The target is a bacterial RNA polymerase sigma subunit.

Target sequence: MDNAELTQLMKRVADGDQVAFRGLSNALSQKIFAMAYRFLSGDRASAEDVTQDVLIKLWQYAPRWEAGGSVQAWVSRLTYNASMDVHRSRKNKSEEIPETLSVPETASDTVLQKEYKQVLLQAIKSLPDRQQEALLLTYFHDNSRREVASTMKTTEKAVEHLVARGLKALEKLIPSNLNGEKHVFAARSF

Starting nanobody, numbered sequentially along the chain: DVQLVESGGGLVQPGGSLRLSCAASGFTFSDYAMGWFRQAPGKEREFIGAINPKGNLTFYAVSEKGRFTISRDNSKNTLYLQMNSLRPEDTAVYYCAALRPGRGTSIRWLYWGQGTLVTVSS

Structure prediction before any mutation:
Amino acid sequence: MDNAELTQLMKRVADGDQVAFRGLSNALSQKIFAMAYRFLSGDRASAEDVTQDVLIKLWQYAPRWEAGGSVQAWVSRLTYNASMDVHRSRKNKSEEIPETLSVPETASDTVLQKEYKQVLLQAIKSLPDRQQEALLLTYFHDNSRREVASTMKTTEKAVEHLVARGLKALEKLIPSNLNGEKHVFAARSF
Amino acid sequence: DVQLVESGGGLVQPGGSLRLSCAASGFTFSDYAMGWFRQAPGKEREFIGAINPKGNLTFYAVSEKGRFTISRDNSKNTLYLQMNSLRPEDTAVYYCAALRPGRGTSIRWLYWGQGTLVTVSS
């Protein structure tokens, strides 16, 4: 669904159109959940909570929505912020993060692709917060460098640096038998 | 000086109905989306549903479809939860909450009530 269609749904939601809100929710909820799920390292319950909160905030703000803005970009920022608030709460509780991850030694190509994504997500979870944020926003949600910089309240140059350092750190965390696949990650996999 | 005060909880038989109220003061109630939550003993807090500032749109958690109705009266600064066909698993402390308004991208349920206990038992 393109931004013009999303904007029209937002206008209708502002007027109390329940069908429009269901349409908006259906169009956005899977993307919101997938983003939150990845930021929260597979915590489905917290990702569902974030998804509900994002949709409710959209709904509350709809009467003030200005035409020409990107609904998806704003939703991505909401999702990012809500997920980071949960993540920071976990970090403040001194949650342990493994220094290295292991990968099952045998798998088919299809199974290996799924396990590779899990290894990547766990490795990203162990990075410094800003590197983690930059990588997930850049590769999981098709955000431009400008959009990532805006979301993170920093410069495009800083985002480029954070991504580069994050990728280099991932090289150290991913087992050598999967190391050649990091190029797929960096180029297209997310 | 901000207060959200739930009332209307109590003991009810299975299949019964109950209407909860949440009285708000100390803020501009009509600017806030409002929500209902509950927490059963030993369980995580659970979202029930929400209502927009005007009161003309509602959103319900999937598991609560059809039995619960959220409404509000902005002239009385009061939020309501009508609960029908109550079951023992609906036993919980019920909370109302106000969602921070504005265009910011931070999401926070800013104000919370103290809760009212609902017990569904034969």

All structures and outcomes here are computed predictions, not experimental measurements.

## Mutant 1: K54→F/T105→Y

In the binder, K54 (CDR2) grazes target A14, while T105 (CDR3) rests against target R77 and L78 and hydrogen-bonds to N81. Together, the changes weaken predicted binding. The mutant has no reliable modelled pose, so the cause is uncertain, though tyrosine may be too large for the threonine site.

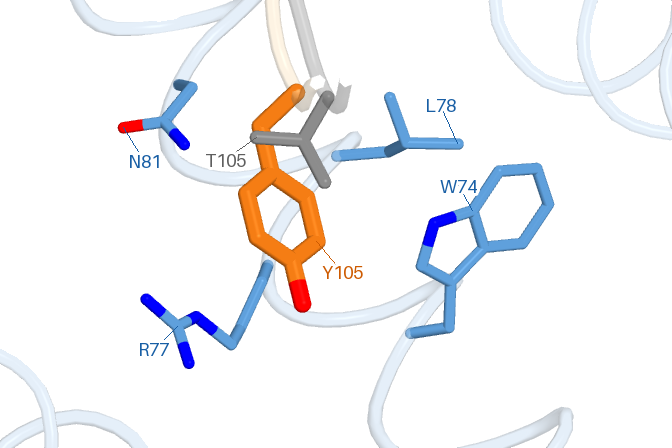
T105→Y near target R77, L78 and N81, with the old side chain gray, the new one orange and target residues blue. Each close-up shows one of several predicted models, with close polar atoms joined by dashes; only those that persist from model to model count as bonds in the text.

## Mutant 2: L57→I/I107→L

Binder L57 (CDR2) lies against target V13, G16, Q18 and W59, and binder I107 (CDR3) against D53, V54, K57 and L78. The predicted consequence of swapping these isomers is impaired binding. No dependable pose emerges. Size and hydrophobicity are preserved, so branching probably matters at one or both sites.

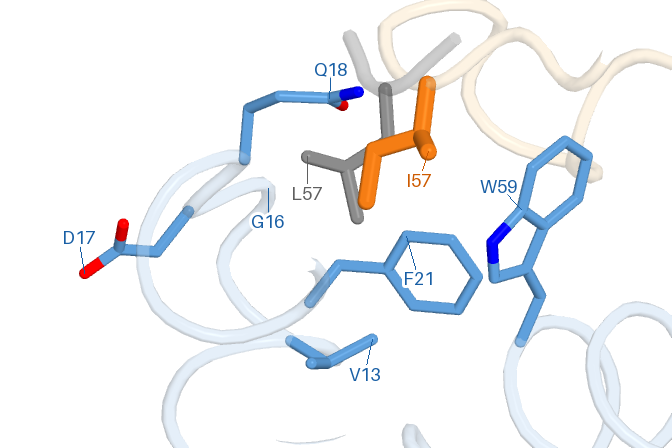
L57→I among target V13, G16, Q18 and W59.

## Mutant 3: N56→H/R100→Q

Binder N56 (CDR2) brushes target D15 and G16, and binder R100 (CDR3) makes a backbone hydrogen bond to target K57. With these changes, computed binding comes out weaker than for the best design so far. The new contacts are unresolved, and the old ones do not explain the loss.

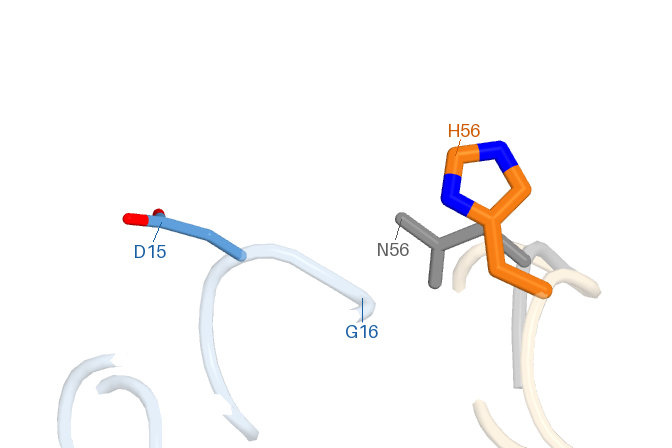
N56→H beside target D15 and G16.

## Mutant 4: I51→Y/P53→I

In the binder's CDR2, I51 only just reaches target W59, and P53 sits against target Q60. The model suggests that this pair of changes hinders recognition. The mutant cannot be placed reliably, but a bulky ring at position 51 might distort the loop.

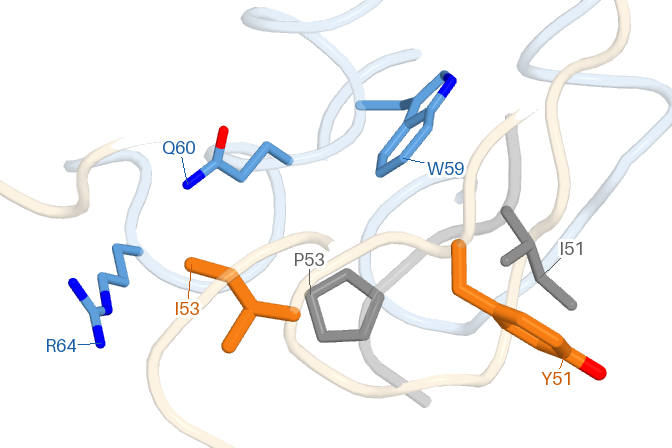
I51→Y/P53→I near target W59, Q60 and R64.

## Mutant 5: N52→D/L57→Y

Binder N52 (CDR2) and L57 both contact target W59, with L57 also covering V13, G16 and Q18. The predicted interaction loses strength against the best design so far. No clear pose results; a charge beside the tryptophan or crowding by tyrosine could be responsible.

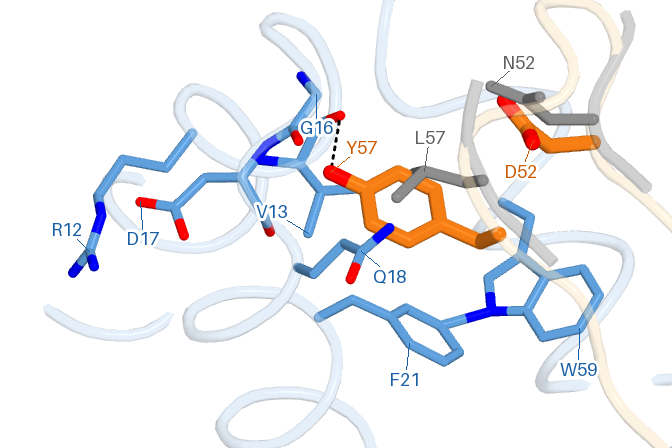
N52→D/L57→Y near target V13, G16, Q18 and W59.

## Mutant 6: P53→A/L99→V

Binder P53 touches target Q60, while binder L99 (CDR3) contacts I56 and Q60 and hydrogen-bonds to the latter through its backbone. The computed effect on binding is unfavorable. The new geometry is uncertain, although the shorter valine may cover this helix less well.

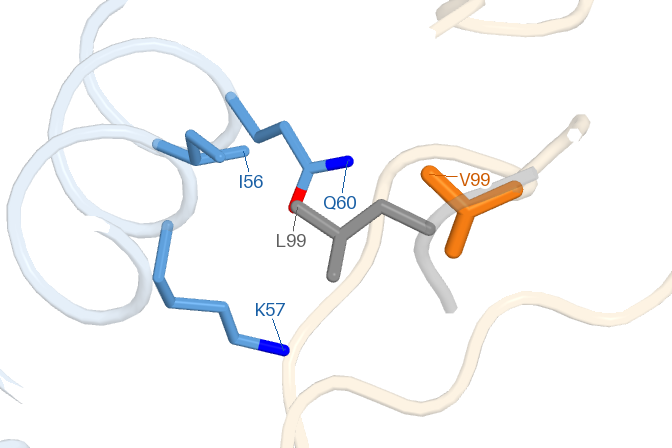
L99→V beside target I56, K57 and Q60.

## Mutant 7: L57→V/T105→L

Binder L57 fills the space between target V13, G16, Q18 and W59, and binder T105 hydrogen-bonds to target N81 beside R77 and L78. Replacing both is predicted to weaken binding. With no trustworthy pose, one possible reading is that valine underfills its site while leucine crowds the other.

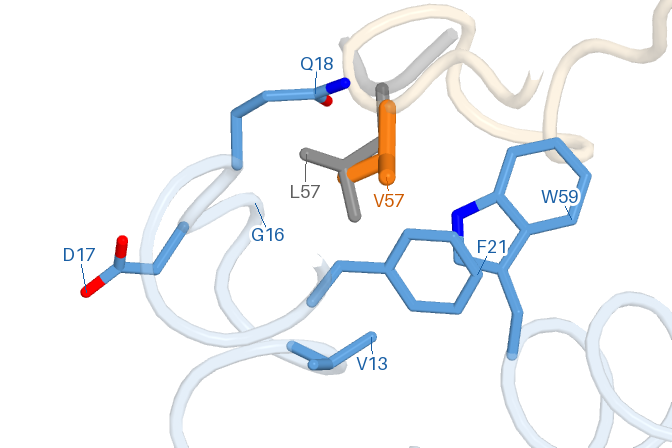
L57→V facing target V13, G16, Q18 and W59.

## Mutant 8: L57→R/T105→N

The same binder residues, L57 against target W59 and T105 against target L78 and N81, now receive larger polar side chains. What follows in the model is impaired binding. The pose is again uncertain; arginine plausibly suits the partly nonpolar leucine site poorly.

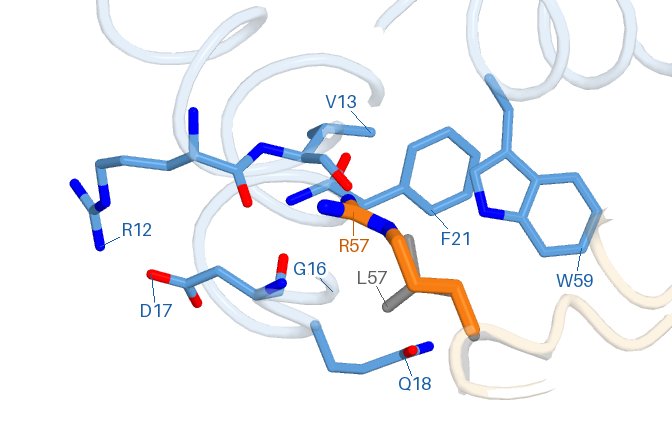
L57→R, laid onto the earlier design's pose, near target R12, V13, Q18 and W59.

## Mutant 9: R103→I/T105→S

Binder R103 (CDR3) leans on target Y61, and binder T105 engages target R77, L78 and N81. Predicted binding comes out about equal to that of the best design so far, which is retained. Binder I103 contacts target Y61 and W74, whereas S105 loses the N81 bonds and merely skims target K57. Added nonpolar contact may offset that loss.

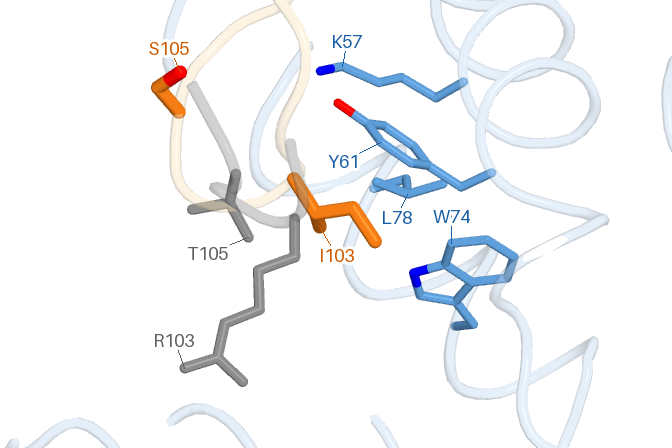
R103→I/T105→S near target K57, Y61, W74 and L78, with the old binder laid onto the new pose.

## Mutant 10: P53→L/T58→M

Binder P53 abuts target Q60, and the backbone of binder T58 (CDR2) hydrogen-bonds to target Q18. The model suggests that recognition is essentially unaffected, and neither change is kept. M58 preserves the backbone bond, but L53 finds no lasting contact. Binder L99 also loses its bond to target Q60, and binder T105 its contact with L78. Proline thus appears dispensable, which casts suspicion on I51→Y and L99→V in mutants 4 and 6.

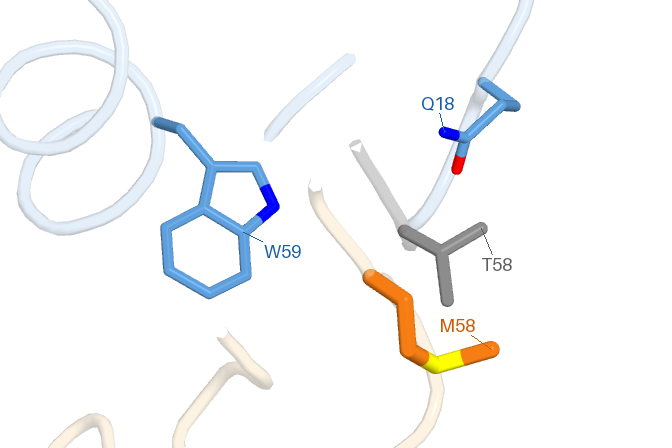
T58→M beside target Q18 and W59.

## Mutant 11: L57→K/R103→L

Binder L57 nestles against target V13, G16, Q18 and W59, and binder R103 against Y61. The modelled interaction loses strength relative to the best design so far, still the starting nanobody. No reliable pose is obtained. Since position 103 accepts isoleucine in mutant 9, the charged lysine at 57 is the likelier cause.

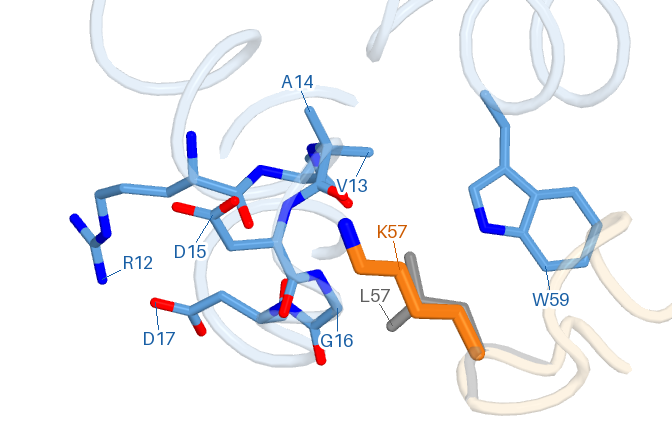
L57→K, laid onto the earlier design's pose, near target V13, G16 and W59.

## Mutant 12: N52→W/I107→V

Binder N52 touches only target W59, while binder I107 contacts target D53, V54, K57 and L78. The predicted effect on binding is strongly favorable, and this becomes the best design so far.

Binder W52 spreads across target A14, G16, W59 and P63 and hydrogen-bonds to the W59 backbone. Binder V107 sits on target D53, I56 and K57. Elsewhere, binder T58 adds a hydrogen bond to target Q18, while binder A33, L57 and F59 lose contact with Q60, V13 and Q52, respectively. The broad indole, an easier fit of the smaller valine, or both may account for the gain.

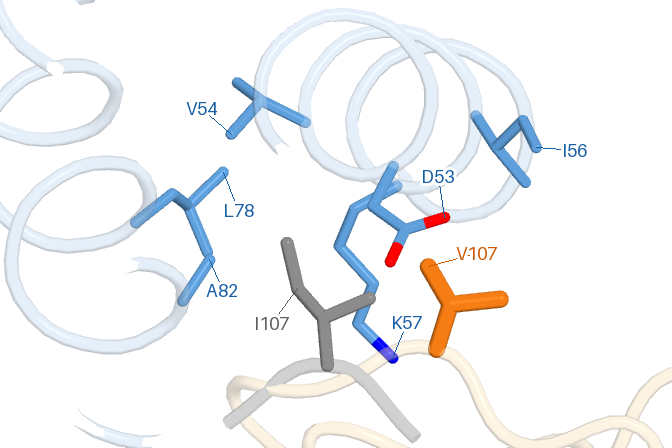
I107→V among target D53, V54, I56, K57 and L78.

## Mutant 13: F59→I/R103→Y

Binder F59 (CDR2) now covers a hydrophobic patch of target F21, L55, I56 and W59, while binder R103 hardly reaches target Y61. These changes strengthen predicted binding and are carried forward.

I59 covers the same patch, and Y103 lies against target Y61 and R64. Binder framework residue V62 gains a backbone hydrogen bond to target Q52, although binder V107 loses contact with D53. Tyrosine offers a flat surface suited to aromatic and arginine neighbors, and isoleucine may let the binder settle closer; their contributions cannot be separated.

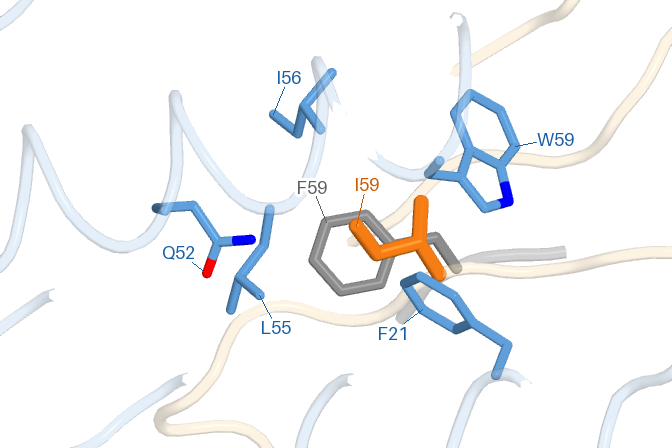
F59→I against target F21, L55, I56 and W59.

## Mutant 14: W52→Q/G102→Q

Binder W52 spans target A14, G16, W59 and P63 and bonds to the W59 backbone. Binder G102 (CDR3) makes a backbone hydrogen bond to target Q60. The computed result is no appreciable net effect, and the changes are not adopted.

Q52 retains only the contact and bond with W59, while Q102 loses the Q60 bond and grazes target K57. Glutamine, like tryptophan, carries an NH donor, so reaching the W59 backbone may matter more than broad coverage.

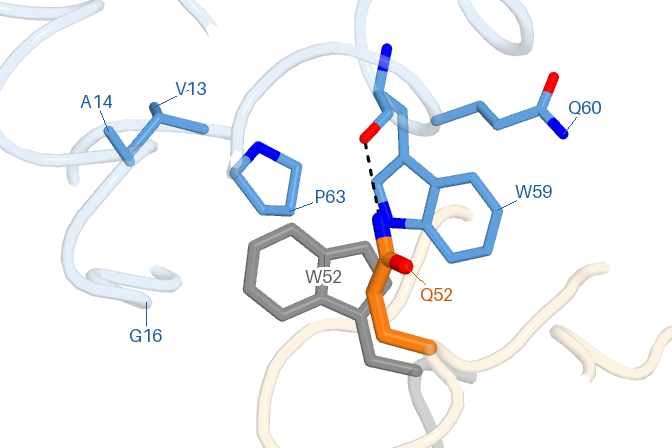
W52→Q near target A14, G16, W59 and P63.

## Mutant 15: A33→N/R100→D

In the best design so far, binder A33 (CDR1) touches target W59, and the backbone of binder R100 bonds to target Q60. With these changes, predicted binding comes out stronger, and both are kept.

N33 and D100 preserve those contacts, and the gains appear elsewhere: binder Y103 hydrogen-bonds to target R64, while binder T105 and V107 regain L78 and D53. Replacing a positive charge with a negative one may help CDR3 settle on a surface bearing target K57 and R64, although no salt bridge from D100 is seen and N33 may contribute.

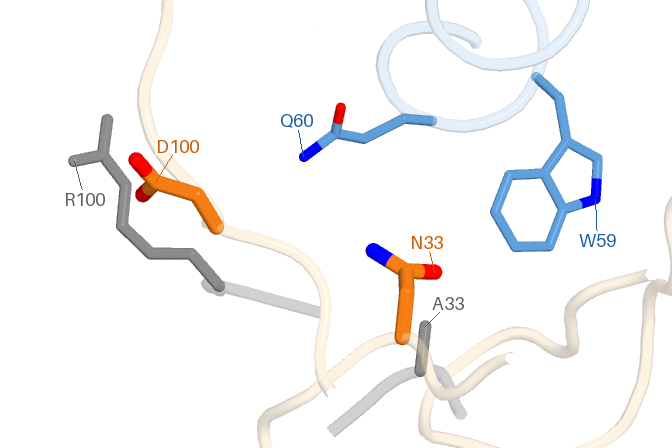
A33→N/R100→D beside target W59 and Q60.

## Mutant 16: L57→K/T58→Q

Binder L57 contacts target G16, Q18 and W59, and binder T58 bonds to Q18 through both backbone and side chain. The model suggests that the changes severely hinder recognition, and they are discarded. No credible pose remains. As in mutant 11, lysine probably fits the leucine site poorly, and losing the threonine hydroxyl may add to the cost.

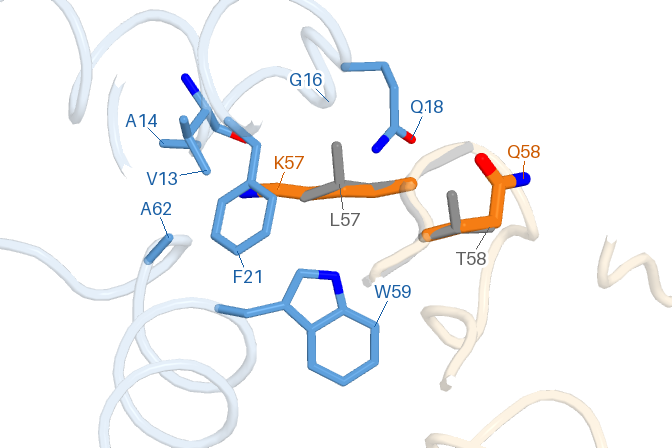
L57→K/T58→Q, laid onto the earlier design's pose, near target G16, Q18 and W59.

## Overall best design and target preferences

Mutant 15 is the overall best. It carries A33→N/N52→W/F59→I/R100→D/R103→Y/I107→V and is predicted to bind far better than the start, with a confidently modelled interface.

Final sequence: DVQLVESGGGLVQPGGSLRLSCAASGFTFSDYNMGWFRQAPGKEREFIGAIWPKGNLTIYAVSEKGRFTISRDNSKNTLYLQMNSLRPEDTAVYYCAALDPGYGTSVRWLYWGQGTLVTVSS

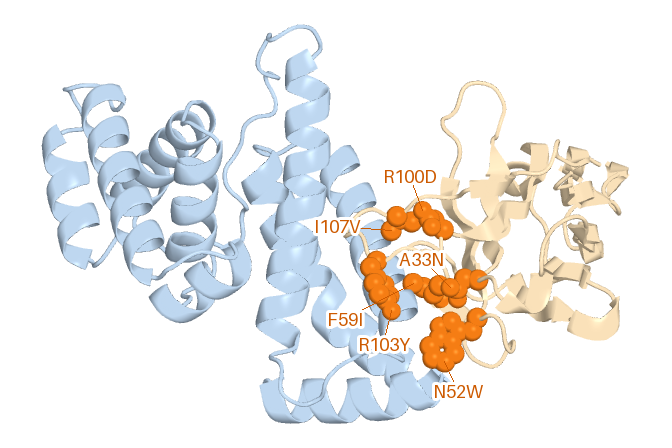
The final complex, with the target pale blue, the binder pale orange and side chains that differ from the start as orange spheres.

The predictions favor a binder that covers the target helix from Q52 to Y61 and surrounds W59 with CDR2. This calls for leucine at binder position 57, a hydrophobic residue such as isoleucine at 59, and a donor at 52 long enough to reach the W59 backbone, such as tryptophan or glutamine. Binder T58 secures the neighboring target Q18.

In CDR3, the favored combination is aspartate at 100, tyrosine at 103 against target Y61 and R64, a small residue such as threonine at 105 by L78 and N81, and valine at 107 on D53, I56 and K57. Binder G104 and S106 add backbone bonds to target K57, and S106 also bonds to D85.

The predictions argue most consistently against replacing binder L57, since every mutant with isoleucine, valine, tyrosine, arginine or lysine there fares worse. Larger residues at 105 also appear best avoided, as, more tentatively, do tyrosine at 51 and valine at 99. All changes are tested in pairs, so each single-position preference remains an inference.